# Substitutions in a minibinder against 8-oxo-dGTP diphosphatase

The target is 8-oxo-dGTP diphosphatase from Acidobacteriota.

Target sequence: MAEHARATSAPRRTSTAENSGLRCGGFTMNRITVVAALIEREGHLLVCQRKRTAIFPLLWEFPGGKVHDGELPEQALVRELAEELDITVCVGPELYRTRHRYPELPEEIELRFFAAHIVSGAPRNLAFEQIAWVRPQDLPAMEFLPADRELIARLAEGRLRTDWKPSSAP

Starting binder: MERLTEEERRERFREVFRENRERFREILEEYRRLSDELVRNPGNRERISERRRELFEEYPDIMDLAYIMLKYLGDDDEIEELLDE

Predicted structure:
Amino acid sequence: MAEHARATSAPRRTSTAENSGLRCGGFTMNRITVVAALIEREGHLLVCQRKRTAIFPLLWEFPGGKVHDGELPEQALVRELAEELDITVCVGPELYRTRHRYPELPEEIELRFFAAHIVSGAPRNLAFEQIAWVRPQDLPAMEFLPADRELIARLAEGRLRTDWKPSSAP
Amino acid sequence: MERLTEEERRERFREVFRENRERFREILEEYRRLSDELVRNPGNRERISERRRELFEEYPDIMDLAYIMLKYLGDDDEIEELLDE
């Protein structure tokens, strides 16, 4: 929970002051979480290319999307991957996280990248210009969104363990 | 005190986008033109990719805003509609 959840615990209305400057001039930040999956099979990662009609056309990205109010990060990943690729995944550990702000907006975007393992289906392209399985060392030759630049470097250098699988316990 | 609803937050983001609409339109149209050229002329991929990268560096405020809008709205069609208003 945010450290500045509230100064007072029992519901108060007090607060026009909380409504006014604290969110705009204070240090309170709204955070929007976006999740993405790092899915590895046989030494290759699943990557997705944005449609040529999209904003940021033809850039590559990892599949995922916004976590909705009341939704857990794992639930959002499962939902997004079913919608975008017609697969069911088991979500593993978080491997990478980054944050982005735009000064005129109060919201901070937090991108969280999780290892994931396909447990049902084979990827079908339902949302992208194309999808591809790519060796991590080949990722730097592809044009990714700038926000992913550090992640791509870490993946290419073998610094993230993307080969996670769920423990099989029959 | 009442928190902003998700719809009120979305409308705030849309207003920030509209305040910058003409800059967005100009820059994103150039970005799209380069992307169309990439499809038609893959032999120029390196040059075109470099020019696309330069737009991110030349207009970082607009590109950051576009990135945040994309992640928050989550819908390219909504952003296209805002550009066409």
């Amino acid at each position: 929970m945010a450290e500045h959840a509230r100064a007072t615990s029992a519901p108060r209305r007090t607060s026009t002051a909380e409504n006014s400057g604290l969110r705009c001039g204070g240090f309170t930040m709204n955070r929007i979480t976006v999740v993405a999956a790092l899915i590895e099979r046989e030494g290759h990662l699943l990557v997705c290319q944005r449609k040529r009609t999209a904003i940021f056309p033809l850039l590559w990205e990892f599949p995922g999307g916004k976590v909705h109010d009341g939704e857990l990060p794992e639930q959002a990943l499962v939902r997004e991957l079913a919608e975008e690729l017609d697969i069911t995944v088991c979500v593993g550990p978080e491997l990478y996280r980054t944050r982005h702000r735009y000064p005129e907006l109060p919201e901070e975007i937090e991108l969280r990248f999780f290892a994931a393992h396909i447990v049902s289906g084979a990827p079908r392209n339902l949302a992208f210009e194309q999808i591809a399985w790519v060796r991590p060392q080949d990722l730097p030759a592809m044009e990714f969104l700038p926000a992913d630049r550090e992640l791509i470097a870490r993946l290419a250098e073998g610094r993230l363990r993307t080969d996670w699988k769920p423990s099989s316990a029959p | 005190m009442e928190r902003l609803t998700e719809e009120e937050r979305r409308e705030r983001f849309r207003e920030v986008f509209r305040e910058n609409r003409e800059r967005f339109r100009e820059i994103l149209e150039e970005y799209r033109r380069l992307s169309d050229e990439l499809v038609r002329n893959p032999g120029n991929r390196e040059r075109i990719s470099e020019r696309r990268r330069e737009l991110f560096e030349e207009y970082p405020d607009i590109m950051d805003l576009a990135y945040i809008m994309l992640k928050y709205l989550g819908d390219d069609d909504e952003i296209e509609e805002l550009l066409d208003e």

All structures and effects on binding are computational predictions, not measurements.

## Phe56 to Ile

Modelled with the target, the Phe56 to Ile mutant seemingly binds about as well as the starting design, which remains the template for further substitutions. In binder helix 2, the phenylalanine lies against target Phe56, Leu59 and Pro146. Isoleucine keeps only Pro146, but the binder shifts and its Glu57 gains a salt bridge to target Arg149. A smaller hydrophobic residue appears tolerable here.

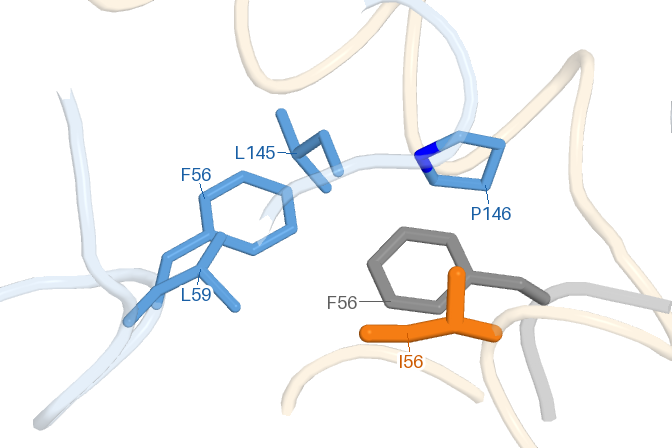
Binder Phe56 (gray) to Ile (orange), with target Phe56, Leu59, Leu145 and Pro146 (blue). Here and below, any dashes link polar atoms that lie close in one sampled model; some don't hold up in repeat predictions, and the text doesn't count them.

## Glu6 to Met

In the computed complex, the Glu6 to Met mutant binds about as favorably as the template, which is retained. Glu6, in helix 1, forms a salt bridge with target Lys66 but sits near the like-charged target Asp69. Methionine only grazes Asp69. Removing an attraction and a repulsion together may leave little net change.

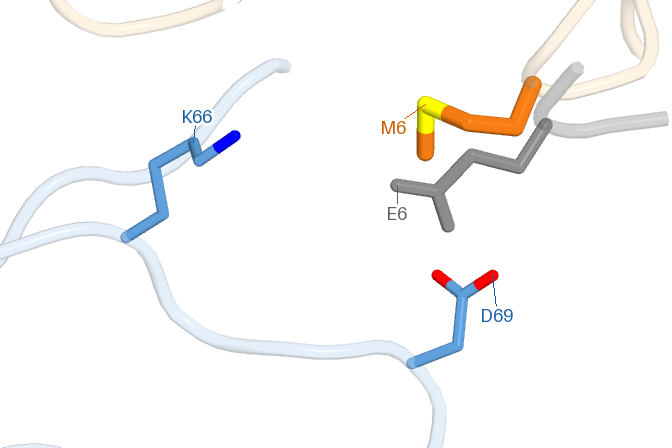
Binder Glu6 to Met, with target Lys66 and Asp69.

## Val39 to Gln

The predicted verdict on Val39 to Gln is essentially unchanged binding, and valine stays. This helix 1 residue rests against target Arg52, whereas glutamine meets target Leu58 in a shifted pose. Trading one contact for another at no apparent cost suggests a permissive position.

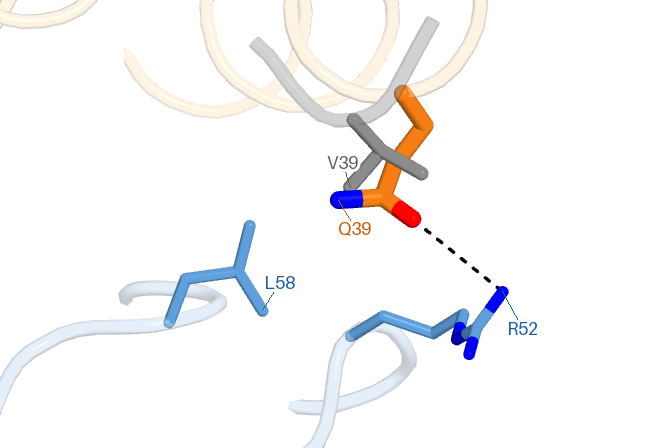
Binder Val39 to Gln, with target Arg52 and Leu58.

## Tyr31 to Pro

The Tyr31 to Pro mutant is seemingly a weaker binder in the model and is discarded. From helix 1, the tyrosine ring covers target Phe56, Pro57 and Leu59. Proline only brushes Pro57, and the pose changes. The loss probably reflects the missing ring, although proline, which lacks a backbone amide hydrogen, may also distort the helix.

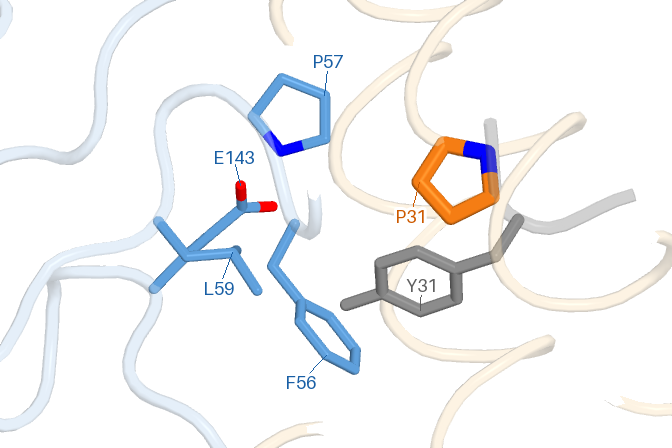
Binder Tyr31 to Pro, with target Phe56, Pro57, Leu59 and Glu143.

## Glu58 to Lys

In the modelled complex, the Glu58 to Lys mutant binds more favorably than the template and replaces it. Neither side chain at this helix 2 position makes a lasting contact with the target. The binder repositions, bringing its Val16 against target Tyr102 and Glu104 and its Ile27 against target Phe56, while its Arg52 loses a hydrogen bond to the target Pro57 backbone. The charge reversal presumably acts indirectly, and the contacts do not reveal how.

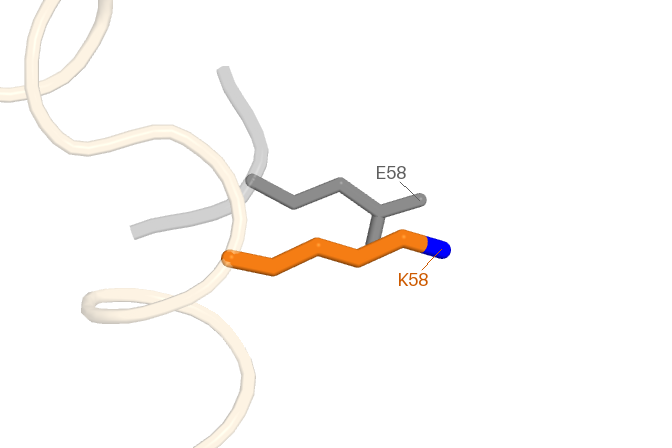
Binder Glu58 to Lys, with no target residue near enough to draw.

## Leu70 to Val

The computed verdict on Leu70 to Val is improved binding, and the mutant becomes the template, carrying Lys58 with it. In helix 3, leucine touches target Ile55, Phe56 and Leu145, while valine reaches only Ile55. The pose shifts, and binder Glu6 now packs against target His68 and forms hydrogen bonds with it and with target Asp69. The shorter side chain may allow the binder to seat better, outweighing the local loss of packing.

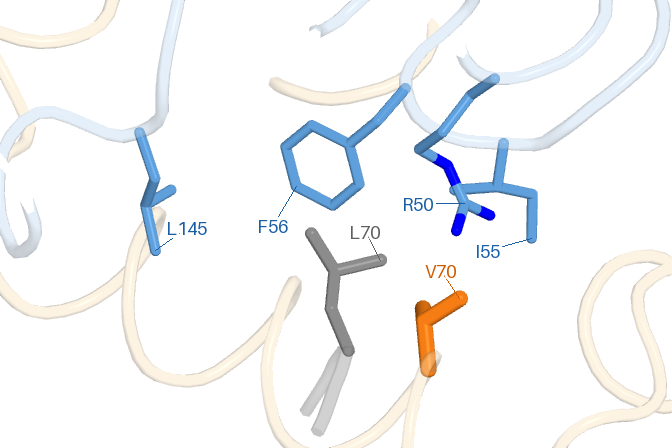
Binder Leu70 to Val, with target Arg50, Ile55, Phe56 and Leu145.

## Leu65 to Ile

Modelled with the target, the Leu65 to Ile mutant appears to bind more weakly, so leucine is kept. This helix 3 residue contacts target Tyr102 and Glu104, of which isoleucine retains only Tyr102. Binder Glu6 also loses its hydrogen bonds to target His68 and Asp69. The two side chains are the same size, so branching nearer the backbone may be what fits poorly here.

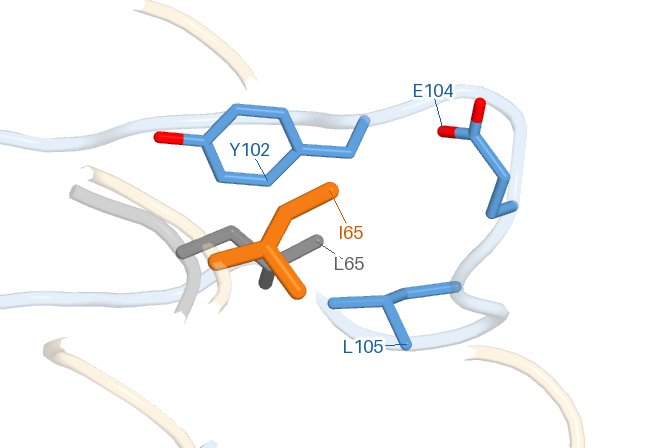
Binder Leu65 to Ile, with target Tyr102, Glu104 and Leu105.

## Phe56 to Arg

In the predicted complex, the Phe56 to Arg mutant binds far less favorably than the template and is dropped. The binder's ring sits against target Phe56, Leu59, Leu145 and Pro146. In a shifted pose, arginine keeps only Pro146 of these and forms a salt bridge with target Glu143, but also meets the positively charged target Arg149. Since isoleucine was tolerated, placing a charge at this hydrophobic patch is a likelier cause than losing the ring.

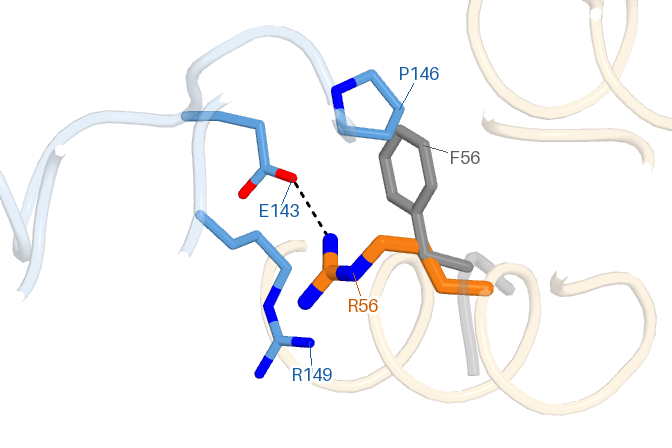
Binder Phe56 to Arg, with the old binder laid onto the new pose, near target Glu143, Pro146 and Arg149.

## Ile62 to Ser

The predicted verdict on Ile62 to Ser is improved binding, and Ser62 joins Lys58 and Val70 in the template. Isoleucine, in helix 3, only skims target Glu104, and serine has no persistent target contact. Nearby, binder Leu65 gains target Leu105, while binder Asp64 loses target Ala147. Less bulk may let the helix settle differently, but these small changes do not clearly explain the gain.

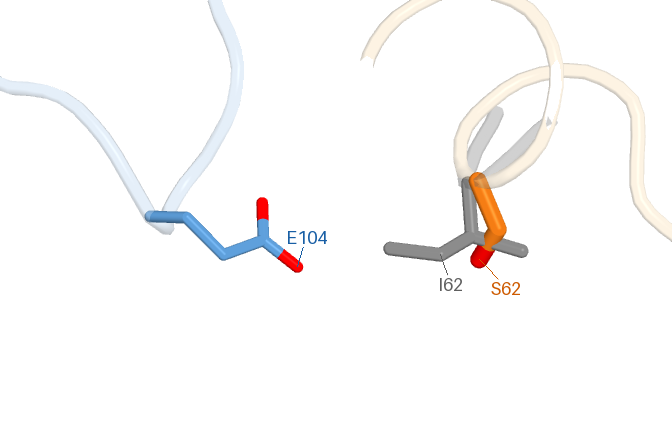
Binder Ile62 to Ser, with target Glu104.

## Tyr67 to Arg

The modelled Tyr67 to Arg mutant is seemingly a much weaker binder and is rejected. From helix 3, tyrosine packs against target Phe56, Leu59 and Leu145 and forms a hydrogen bond with target Glu61. Arginine makes a salt bridge to Glu61 instead and loses Leu59. The site apparently suits a neutral ring with a polar tip, perhaps because a charge is costly to bury among hydrophobic residues.

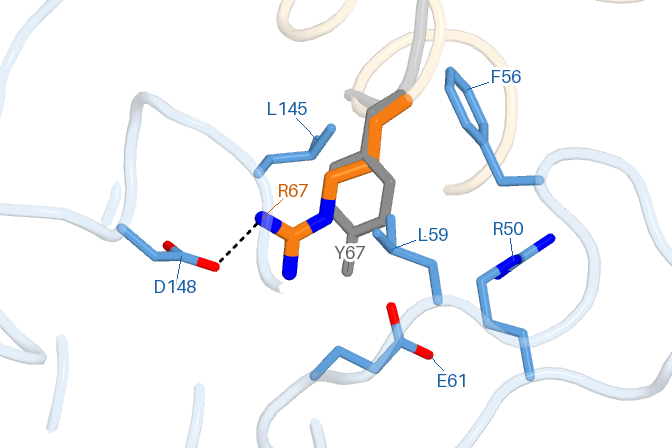
Binder Tyr67 to Arg, with target Arg50, Phe56, Leu59, Glu61, Leu145 and Asp148.

## Arg52 to Phe

In the computed complex, the Arg52 to Phe mutant binds far less favorably, leaving the template unchanged. In this template, the helix 2 arginine donates a hydrogen bond to the target Pro57 backbone and forms a salt bridge with target Glu143. Phenylalanine still lies against Glu143 but can make neither bond, which probably accounts for the large drop.

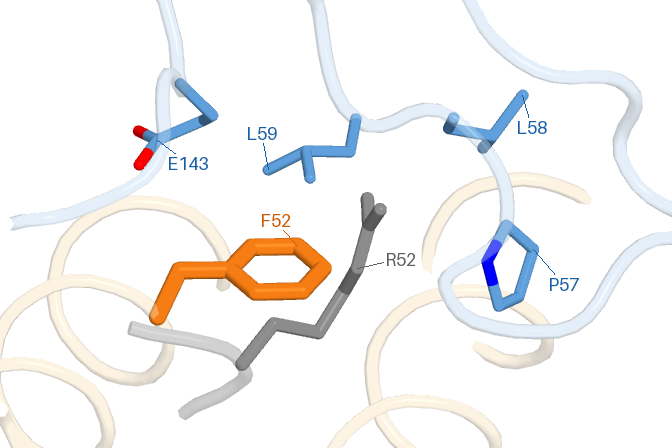
Binder Arg52 to Phe, with target Pro57, Leu58, Leu59 and Glu143.

## Phe56 to Arg with Ser62 present

The computed verdict on Phe56 to Arg, now in the Ser62 template, is reduced binding, and phenylalanine stays. Arginine again pairs with target Glu143 and adds a hydrogen bond to the target Phe144 backbone, but gives up target Phe56, Leu59 and Leu145. No close approach to target Arg149 appears, which may explain the milder penalty. Even so, the polar bonds do not seem to make up for the hydrophobic packing.

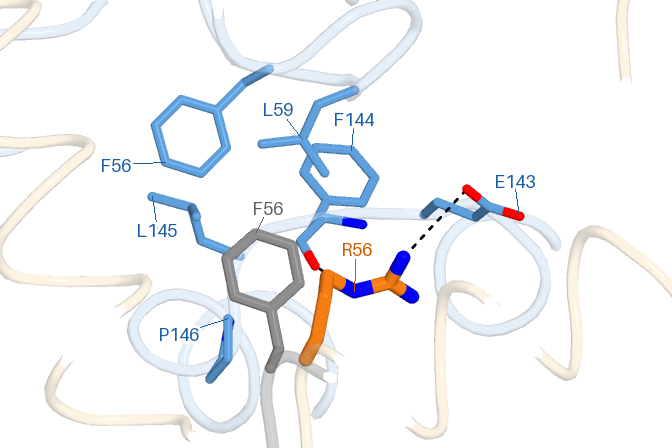
Binder Phe56 to Arg, with target Phe56, Leu59, Glu143, Phe144, Leu145 and Pro146.

## Met63 to Phe

Modelled with the target, the Met63 to Phe mutant appears to be a weaker binder and is set aside. Methionine, in helix 3, contacts target Phe56, and phenylalanine extends this to target Leu145 and Pro146. The added packing does not account for the decline. One possibility is that the rigid ring crowds a patch already occupied by binder Phe56 and Tyr67.

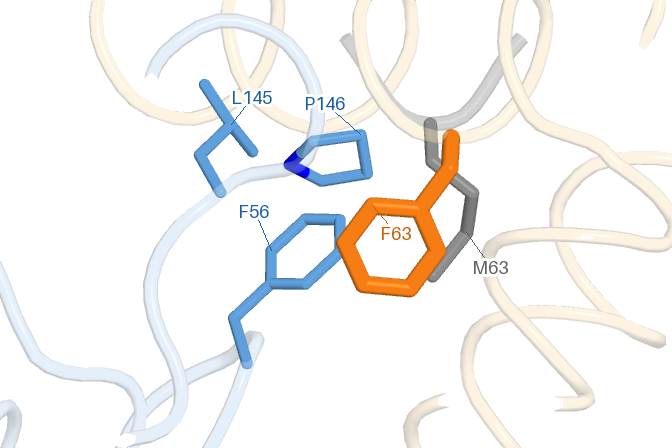
Binder Met63 to Phe, with target Phe56, Leu145 and Pro146.

## Ile79 to Tyr

In the predicted complex, the Ile79 to Tyr mutant binds much less favorably than the template, which stands. Both side chains reach from helix 4 to target Ile55, and no other contact changes, so the contacts leave the large effect unexplained. The bulkier, more polar tyrosine may fit less well against Ile55 or within the binder.

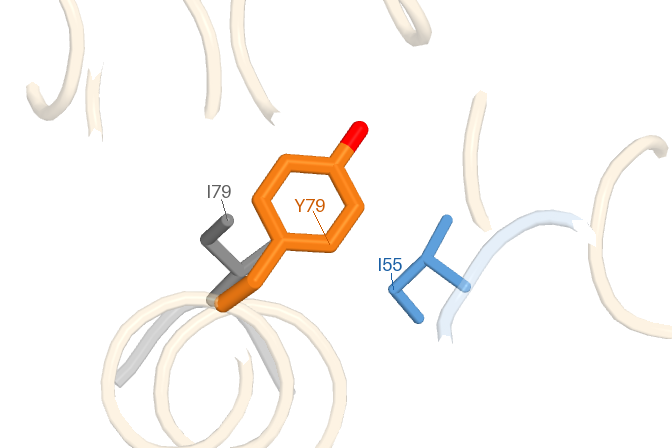
Binder Ile79 to Tyr, with target Ile55.

## Val16 to Met

The predicted verdict on Val16 to Met is reduced binding, and valine is retained. This helix 1 residue touches target Glu104, and methionine also reaches target Leu105, while binder Glu6 loses its packing against target His68. The longer, flexible side chain may disturb the seating of the helix, though the contacts give no clear cause.

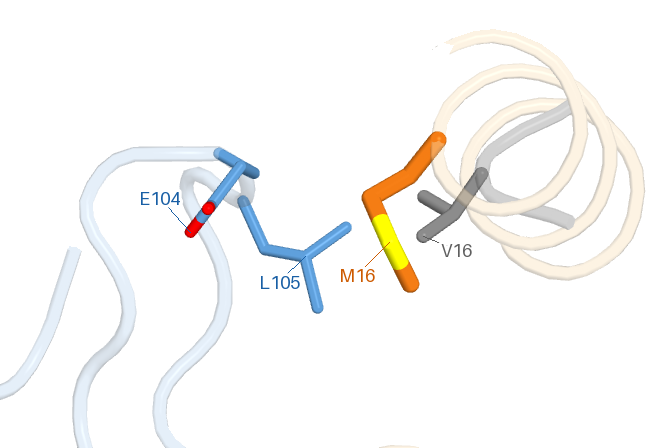
Binder Val16 to Met, with target Glu104 and Leu105.

## Ser35 to Ala

The modelled Ser35 to Ala mutant is seemingly a far weaker binder and is not kept. Serine, in helix 1, forms a hydrogen bond with the target Pro57 backbone. Alanine touches target Pro57 and Leu58 but lacks the hydroxyl. Binder Tyr31, Met63 and Tyr67 also lose contact with target Pro57, Phe56 and Leu59, respectively, suggesting that this bond helps align the binder on the target loop.

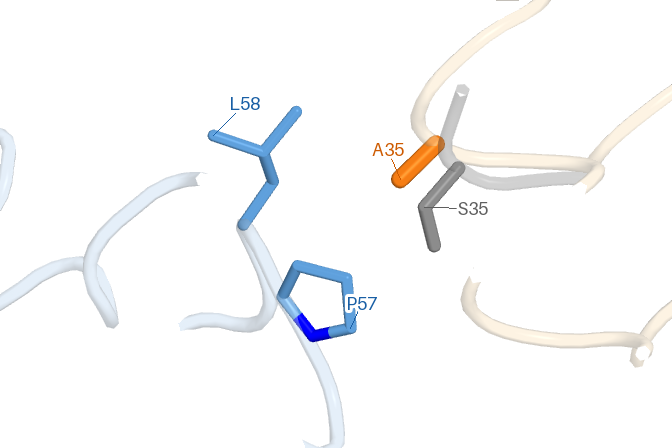
Binder Ser35 to Ala, with target Pro57 and Leu58.

## The resulting design

The best design combines Glu58 to Lys, Leu70 to Val and Ile62 to Ser. It is predicted to bind far better than the starting design, with a confidently modelled interface.

Final binder: MERLTEEERRERFREVFRENRERFREILEEYRRLSDELVRNPGNRERISERRRELFEKYPDSMDLAYIMVKYLGDDDEIEELLDE

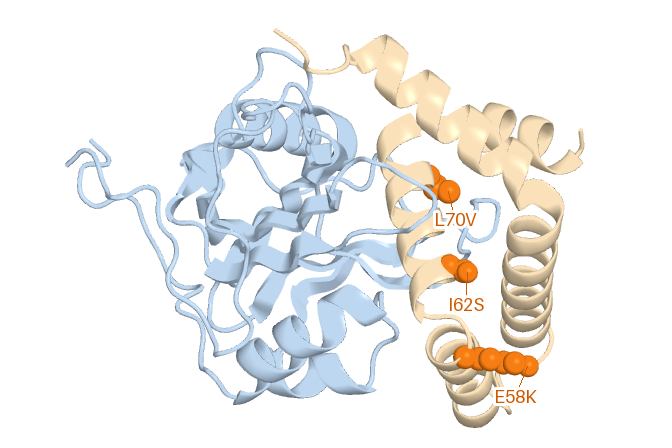
The final complex, with the target pale blue, the binder pale orange and the substituted side chains as orange spheres.

## What the target favors

The predictions favor hydrophobic coverage of target Ile55 to Leu59, Leu145 and Pro146. On the binder, this means tyrosine at 31 and 67, a nonpolar residue at 56, flexible methionine at 63 and compact aliphatic residues at 70 and 79. Two polar anchors appear equally important: Ser35 and Arg52 both bond to the target Pro57 backbone, and Arg52 also pairs with target Glu143.

Beside target Tyr102 to Leu105, the models prefer binder Leu65, Val16 and a small Ser62. Binder Lys58 is favored without a steady target contact, while positions 6 and 39 tolerate the substitutions tried in the starting design.

The predictions argue against arginine at binder 56 or 67 despite the salt bridges it offers, proline at 31, nonpolar replacements for either anchor, and added bulk at 16, 63 or 79. Extra contacts alone are a poor guide, since none of the three retained substitutions adds a target contact through its own side chain.